# Nanobody design review: a bacterial cache domain-containing protein

The target was a bacterial cache domain-containing protein.

Target sequence: MNKAADLINRKGKEAFQEFRVKGSEWFHGTTYLFVYDMNSKVLLNPAFPAREGTMVTGQKDANGKLFHDALIETAADKGSGWVDYMFPKPGQSTPSHKWTYVKSVKIDGEAGLVGSGFYPD

Starting nanobody, numbered sequentially along the chain: QVQLVESGGGLVQAEGSLRLSCLVSGDTFSRALLGWYRQAPGKQREFVARITPNGVPNYADSVRGRFTISKDNSKKTLYLQMGSLQPEDTAVYYCRLYYLESYWGQGTQVTVSS

Predicted complex (target, then binder):
């Protein structure tokens, strides 16, 4: 996570090109990075590209958890931390339990967050 | 340097209303995540309401439908309109600005009598 955050802090959105490369350290199996701005706009999601550009404020997971808001609050309150929620694995529609680590970042001068997680199941 | 000053607290009877204001210095107000938090005696500080830079609100379940967060970018002022107040809403209310790091106000006391 720190390497990804450092790239974003230095290069802004130019860092996203590396994060989209399937088979790279950033995007393989169920591992991928995502990036939000502080408006809950999805700036990067290579596993679910149709979500990019959408606003996700107020969306709930399958258990009713406001998980996007929890990710933003964790980054804002602590700078980084873990959040769990229900979310589909790449290529699937059925939600699975996911643990995500988020870290606050600066994206071309604007506040945002970067996250990556794993599915324990 | 960002400074936040809350006002509008006070004593109000149950079922009453109160409007809090938070005046913010600096030039990040319109781009920041803004919020209200509260702390009752002997309890941890808890989230009340948050508004995104583009104006989308979110609320804690305990206040949803009773409180309204809003802001005025030209006045650099964050608001909390509190309605249907109950004794359980008694707390010190803090405003918060987040832009890369968090800034907090000193708090304003709200006391709801039965």
């Amino acid at each position: 996570m720190n390497k990804a955050a450092d790239l974003i802090n230095r290069k802004g959105k130019e860092a996203f090109q590396e994060f989209r490369v399937k088979g790279s350290e950033w995007f393989h199996g169920t591992t991928y990075l995502f990036v939000y701005d502080m408006n809950s706009k999805v700036l990067l999601n290579p596993a679910f590209p149709a979500r990019e550009g959408t606003m996700v404020t107020g969306q709930k997971d399958a258990n009713g958890k406001l998980f996007h808001d929890a990710l933003i609050e964790t980054a804002a309150d602590k700078g980084s931390g873990w959040v769990d929620y229900m979310f589909p694995k790449p290529g699937q529609s059925t939600p699975s339990h996911k643990w995500t680590y988020v870290k606050s970042v600066k994206i071309d001068g604007e506040a945002g967050l970067v996250g990556s997680g794993f599915y324990p199941d | 340097q960002v400074q936040l000053v809350e006002s509008g607290g006070g004593l109000v009877q149950a079922e009453g209303s109160l409007r809090l204001s938070c005046l913010v210095s600096g030039d990040t107000f319109s781009r920041a995540l803004l919020g209200w938090y509260r702390q009752a005696p002997g309890k941890q500080r808890e989230f009340v309401a948050r508004i995104t830079p583009n104006g989308v609100p979110n609320y804690a379940d305990s206040v949803r439908g009773r409180f309204t967060i809003s802001k005025d970018n030209s006045k650099k002022t964050l608001y909390l309109q509190m309605g249907s107040l109950q004794p359980e809403d008694t707390a010190v209310y803090y405003c918060r600005l987040y832009y890369l790091e968090s800034y907090w106000g000193q708090g304003t006391q709200v006391t709801v009598s039965s």

All structures and changes in binding described here were computational predictions, and none was measured in the lab.

## Trial 1. Glutamine in place of Thr52

Glutamine in place of Thr52, in the binder's CDR2, was predicted to be strongly favorable for binding relative to the starting design. Threonine had only rested against target Asn39. Glutamine kept that contact, packed against target Thr57, and hydrogen-bonded to the target's Ser40, Thr57 and Asn39 backbone. Its longer side chain probably carried an amide to polar groups that threonine could not reach.

Elsewhere, binder Arg50 gained a salt bridge to target Asp69, binder Tyr98 gained contacts with target Ala75 and Ser104, and binder Arg96 let go of target Ala76. This design became the incumbent.

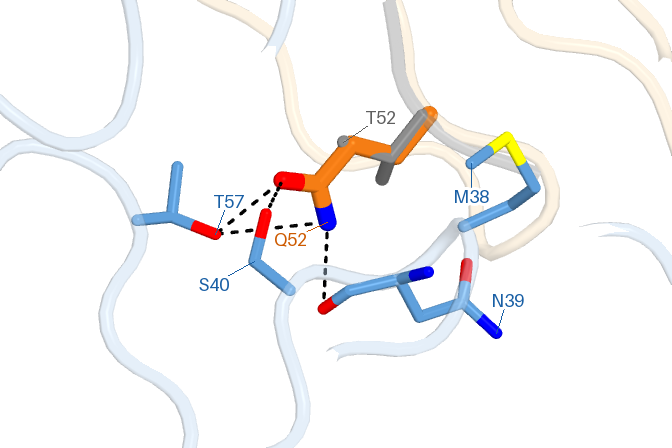
Glutamine (orange) in place of Thr52 (gray), with target Met38, Asn39, Ser40 and Thr57 in blue. These views use one predicted model apiece and draw its polar contacts as dashes; the text goes by what most predictions agree on, which may be fewer bonds.

## Trial 2. Isoleucine in place of Arg31

With isoleucine in place of Arg31 in CDR1, the binder was expected to hold the target far more loosely than the incumbent did. Arginine had formed a salt bridge with target Glu110, whereas the short, nonpolar isoleucine found no lasting contact. Binder Tyr99 also lost its hydrogen bond to Glu110, suggesting that the arginine both paired with this glutamate and helped position it. Arg31 stayed.

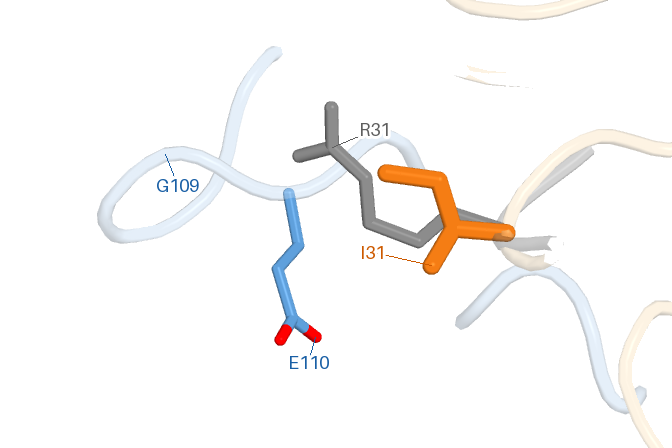
Isoleucine in place of Arg31, with target Gly109 and Glu110.

## Trial 3. Lysine in place of Arg96

Lysine in place of Arg96, in CDR3, likely disfavored complex formation, according to the prediction. The positive charge remained, but its salt bridge moved from target Glu73 to target Asp77, and binder Arg50 lost its bridge to target Asp69. Charge alone therefore seemed insufficient along this acidic helix, where arginine's reach and broad guanidinium group may have set the pairing. The edit was dropped.

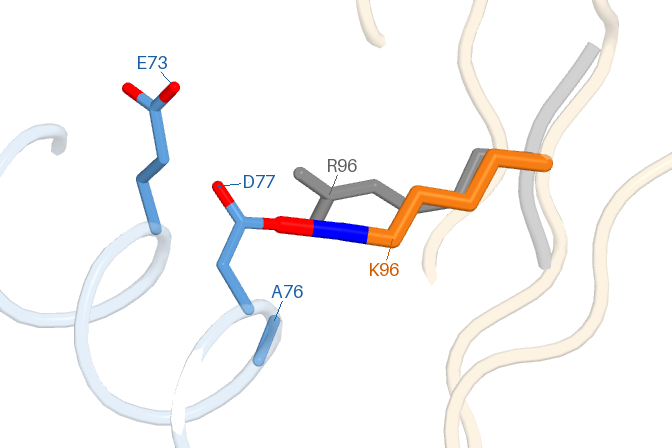
Lysine in place of Arg96, with target Glu73, Ala76 and Asp77.

## Trial 4. Alanine in place of Ser102

Alanine in place of Ser102, in CDR3, brought predicted affinity down from the incumbent's. The serine had hydrogen-bonded to the backbone of target Ala76, which alanine only grazed. Binder Tyr99 also lost a hydrogen bond to the backbone of target Ala111. Since the edit removed only a hydroxyl, that group probably helped hold the loop against the target. Ser102 was kept.

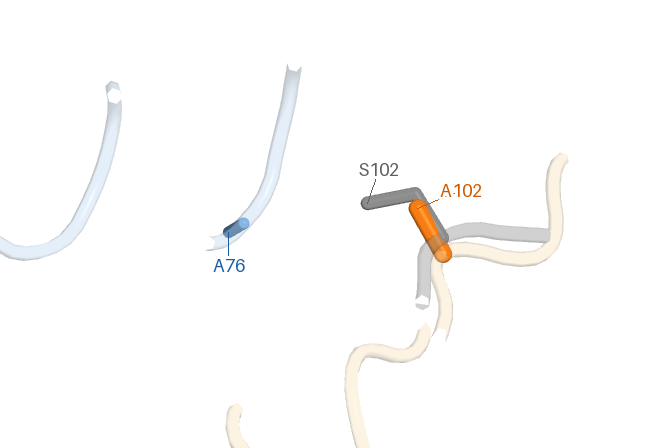
Alanine in place of Ser102, with target Ala76.

## Trial 5. Aspartate in place of Ser102

Aspartate in place of Ser102 was computed to be highly unfavorable for binding. The complex could not be modelled reliably, so no new contacts could be assigned. Unlike serine, a charged aspartate side chain cannot donate a hydrogen bond to the backbone of target Ala76, and it may also have been repelled by target Asp77. Both edits at this position were consistent with a need for a small hydrogen-bond donor. The incumbent stood.

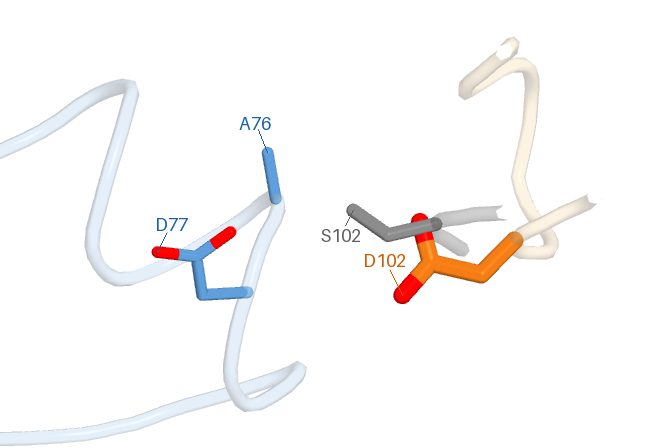
Aspartate in place of Ser102, with target Ala76 and Asp77.

## Trial 6. Asparagine in place of Tyr98

With asparagine in place of Tyr98 in CDR3, the binder's predicted hold on the target was much looser than the incumbent's. Tyrosine had lain against target Met38, Ala75 and Ala76 and hydrogen-bonded to target Ser104. The variant had no dependable placement, plausibly because a small amide could not cover this largely nonpolar patch as a ring did. The edit was discarded.

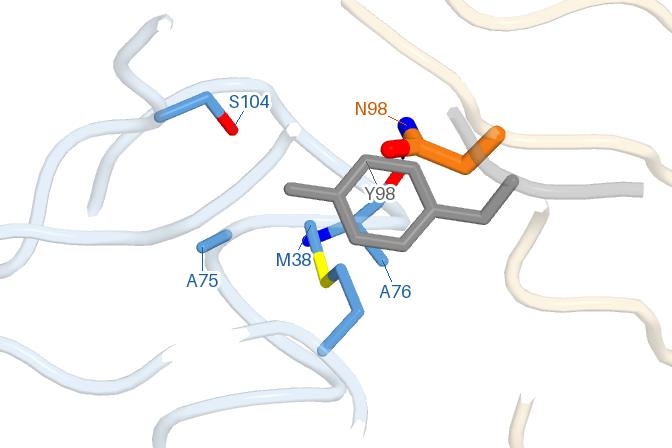
Asparagine in place of Tyr98, with target Met38, Ala75, Ala76 and Ser104.

## Trial 7. Histidine in place of Arg31, alanine in place of Leu100

Histidine in place of Arg31, together with alanine in place of Leu100 in CDR3, was predicted to disfavor complex formation strongly. In the incumbent, Arg31 paired with target Glu110 and Leu100 sat against target Lys106 and Ala111. The variant's binding mode was uncertain. A mostly neutral histidine would be expected to weaken the charge pairing, and alanine to give up packing, but their effects could not be separated. Neither was kept.

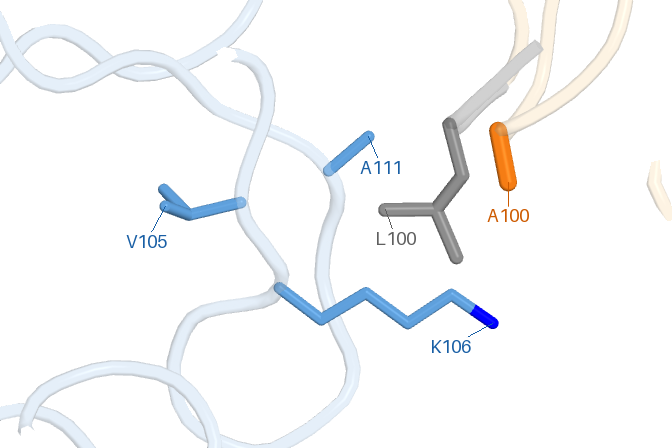
Alanine in place of Leu100, with target Val105, Lys106 and Ala111.

## Trial 8. Histidine in place of Arg50, tyrosine in place of Leu100

Histidine in place of Arg50 in CDR2, combined with tyrosine in place of Leu100, sent predicted affinity sharply down. Arg50 had formed salt bridges with target Asp69 and Glu73, and the variant yielded no trustworthy complex. Histidine may have lacked the length and charge to span those acids, or tyrosine may have crowded leucine's site by target Lys106 and Ala111. Both edits were dropped.

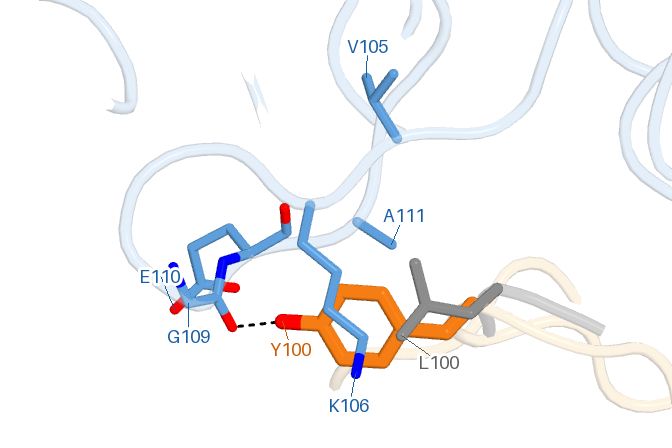
Tyrosine in place of Leu100, with target Val105, Lys106, Gly109, Glu110 and Ala111.

## Trial 9. Aspartate in place of Tyr98

Aspartate in place of Tyr98 was predicted to be very unfavorable for binding, and the binder could not be placed with confidence. Like asparagine, aspartate removed the ring that had covered target Met38, Ala75 and Ala76. In the incumbent's arrangement it would also have put a charge against nonpolar surface, with little to compensate for lost hydration. The incumbent was unchanged.

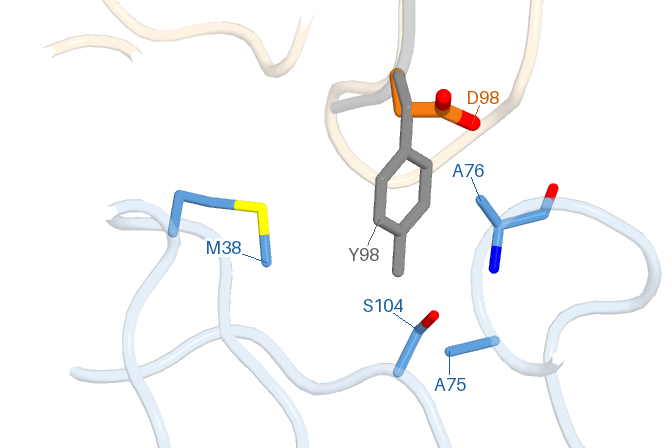
Aspartate in place of Tyr98, laid onto the incumbent's pose, with target Met38, Ala75, Ala76 and Ser104.

## Trial 10. Leucine in place of Asn54

With leucine in place of Asn54 in CDR2, the binder was modelled as holding the target far more loosely than the incumbent did. Asn54 had packed against target Asn39 and made a backbone hydrogen bond to it, while the variant's contacts were unresolved. Leucine has the same backbone groups, so that bond did not readily explain the loss. Asparagine often stabilizes turns and may have shaped this loop. It was retained.

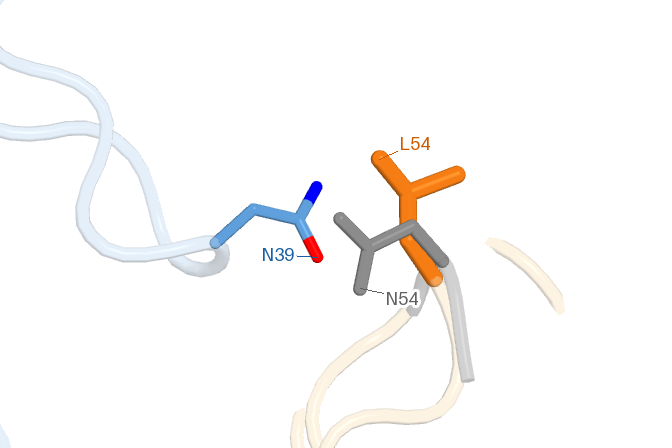
Leucine in place of Asn54, with target Asn39.

## Trial 11. Alanine in place of Pro53

Alanine in place of Pro53, also in CDR2, was expected to disfavor complex formation by a wide margin. Proline had nestled against target Met38 and Asn39, and no convincing arrangement emerged without it. Its ring probably supplied nonpolar contact while stiffening the backbone between binder Gln52 and Asn54, which engaged the same target loop. Pro53 stayed.

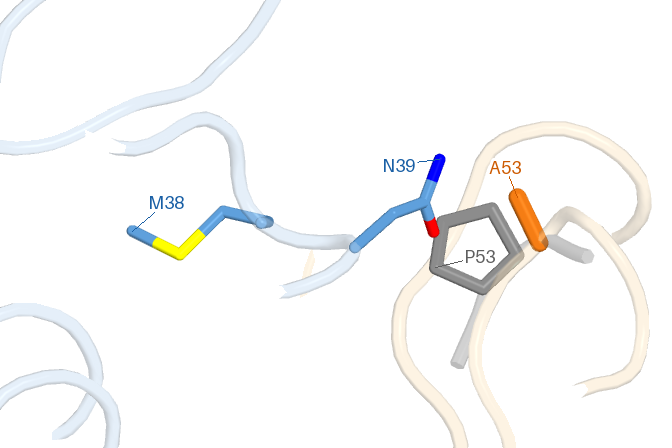
Alanine in place of Pro53, with target Met38 and Asn39.

## Trial 12. Leucine in place of Arg31, valine in place of Leu100

Leucine in place of Arg31 and valine in place of Leu100 together put computed affinity far below the incumbent's. The variant's position on the target was unclear. Leucine could not replace the salt bridge to target Glu110, a loss that might alone have sufficed, given trial 2. The shorter valine may have fallen short of target Lys106 and Ala111, but its effect was not isolated. Neither edit was carried forward.

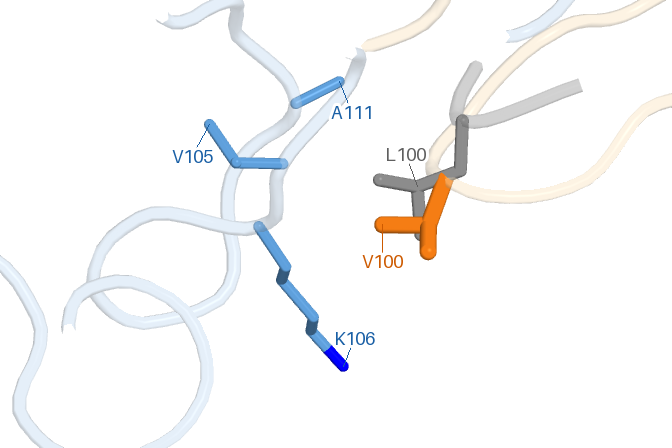
Valine in place of Leu100, with target Val105, Lys106 and Ala111.

## Trial 13. Isoleucine in place of Leu33

Isoleucine in place of Leu33, in CDR1, was predicted to be favorable for binding. Leucine had merely brushed target Met38 and Ile72, whereas isoleucine packed against both. The side chains are isomers, so the gain probably came from shape, with branching nearer the backbone fitting this hydrophobic patch more closely. The design carrying Ile33 and Gln52 became the incumbent.

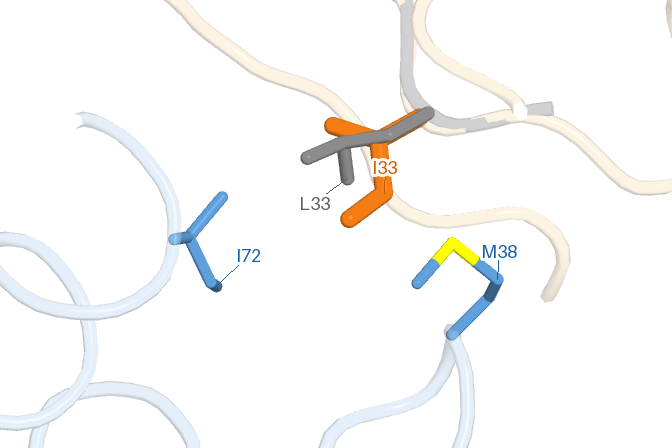
Isoleucine in place of Leu33, with target Met38 and Ile72.

## Trial 14. Phenylalanine in place of Tyr98, tryptophan in place of Tyr99

With phenylalanine in place of Tyr98 and tryptophan in place of Tyr99 in CDR3, the binder was expected to hold the target more tightly than the incumbent did. Phe98 stayed against target Ala75 and Ala76 and reached target Leu113, giving up tyrosine's contact with target Met38 and its hydrogen bond to target Ser104.

Binder Tyr99 had hydrogen-bonded to target Glu110 and the backbone of target Gly109 and Ala111. Trp99 lost those bonds but extended the packing from Glu110 and Ala111 to target Lys106 and Gly109. Better nonpolar contact apparently outweighed the lost hydrogen bonds, though neither edit could be credited alone. Both entered the new incumbent.

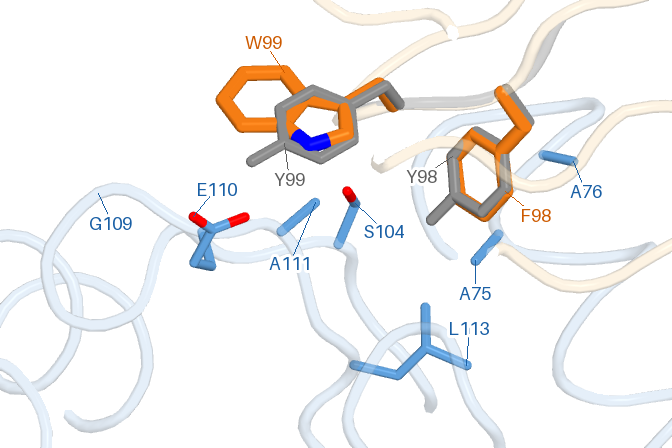
Phenylalanine in place of Tyr98 and tryptophan in place of Tyr99, with target Ala75, Ala76, Ser104, Gly109, Glu110, Ala111 and Leu113.

## Trial 15. Phenylalanine in place of Leu100

Phenylalanine in place of Leu100 was computed to disfavor complex formation heavily. In the incumbent, leucine made a backbone hydrogen bond to target Ser104 and fitted against target Val105, Lys106 and Ala111. The variant gave no reliable contacts to compare. Because the side chain remained hydrophobic, size or shape was the likely cause, perhaps with the rigid ring pushing CDR3 off the target strand. Leu100 was kept.

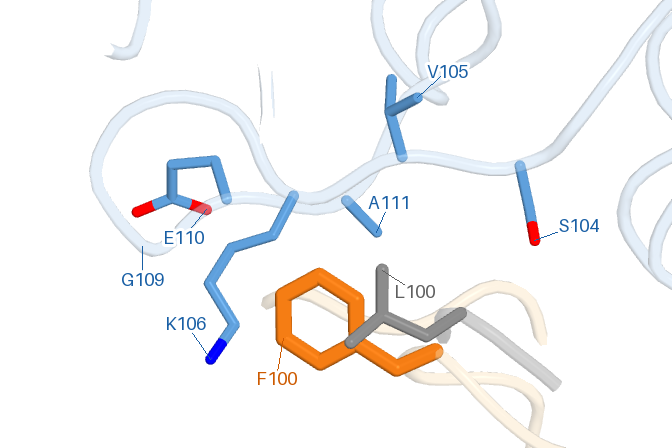
Phenylalanine in place of Leu100, with target residues including Ser104, Val105, Lys106 and Ala111.

## Trial 16. Histidine in place of Ile33

Histidine in place of Ile33 lowered predicted affinity steeply. Histidine still packed against target Met38 and Ile72 and added a hydrogen bond to the Met38 backbone, while binder Trp99 lost contact with target Lys106. These changes did not fully explain so large a drop. Burying a polar ring against hydrophobic side chains may have cost more than the new bond returned. Ile33 stayed.

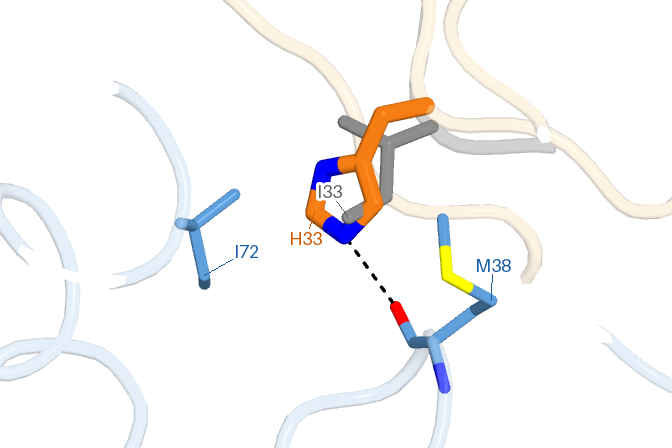
Histidine in place of Ile33, with target Met38 and Ile72.

## Trial 17. Leucine in place of Phe98

Leucine in place of Phe98 was predicted to be strongly unfavorable for binding. Phenylalanine had covered target Ala75, Ala76 and Leu113, and the leucine variant did not settle into a credible complex. Taken with the asparagine and aspartate trials, this suggested that the site needed the breadth of an aromatic ring and that hydrophobicity alone was not enough. The edit was dropped.

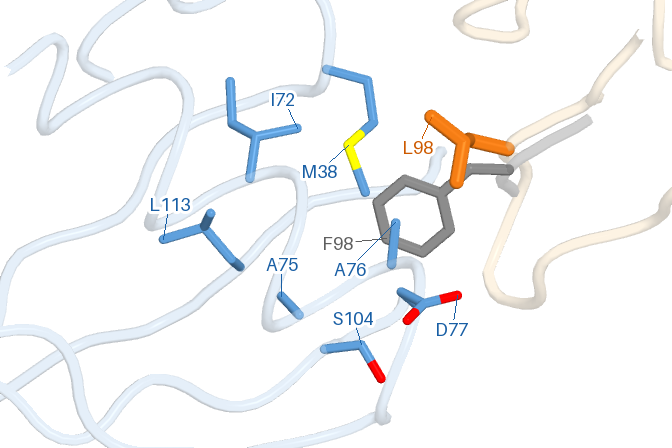
Leucine in place of Phe98, with target residues including Met38, Ile72, Ala75, Ala76 and Leu113.

## The final design

The best design was the incumbent from trial 14, predicted to bind far better than the starting nanobody. It carried isoleucine in place of Leu33, glutamine in place of Thr52, phenylalanine in place of Tyr98 and tryptophan in place of Tyr99.

Final sequence: QVQLVESGGGLVQAEGSLRLSCLVSGDTFSRAILGWYRQAPGKQREFVARIQPNGVPNYADSVRGRFTISKDNSKKTLYLQMGSLQPEDTAVYYCRLFWLESYWGQGTQVTVSS

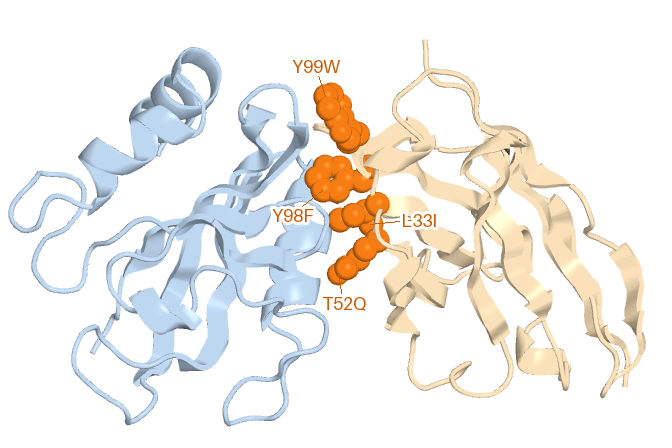
The final complex, with the target in pale blue, the binder in pale orange and the side chains that differ from the start as orange spheres.

## What this target wants from a binder

The predictions favored arginines facing the target's acids, with binder Arg31 at Glu110, Arg50 at Asp69 and Glu73, and Arg96 at Glu73. Binder Tyr37 and Asn58 hydrogen-bonded to the same acidic helix but were never varied. Around target Asn39, the preferred CDR2 combined a long amide, Gln52, with Pro53 and Asn54.

On nonpolar surfaces, the predictions favored closely matched shapes: binder Ile33 against target Met38 and Ile72, an aromatic ring at binder position 98 over target Ala75 and Ala76, and binder Leu100 against the target's strands. Binder Phe98 and Trp99 were favored as a pair, and binder Ser102 supplied a small hydroxyl for the backbone of target Ala76.

The binder edits to avoid, on these predictions, were removing the charge at 31, lysine at 96, histidine at 33, alanine at 53, leucine at 54, a nonaromatic residue at 98, a bulky ring at 100, and loss of the hydroxyl at 102. Replacing Arg50 or shrinking Leu100 was tried only alongside other edits, so the case against each was less certain.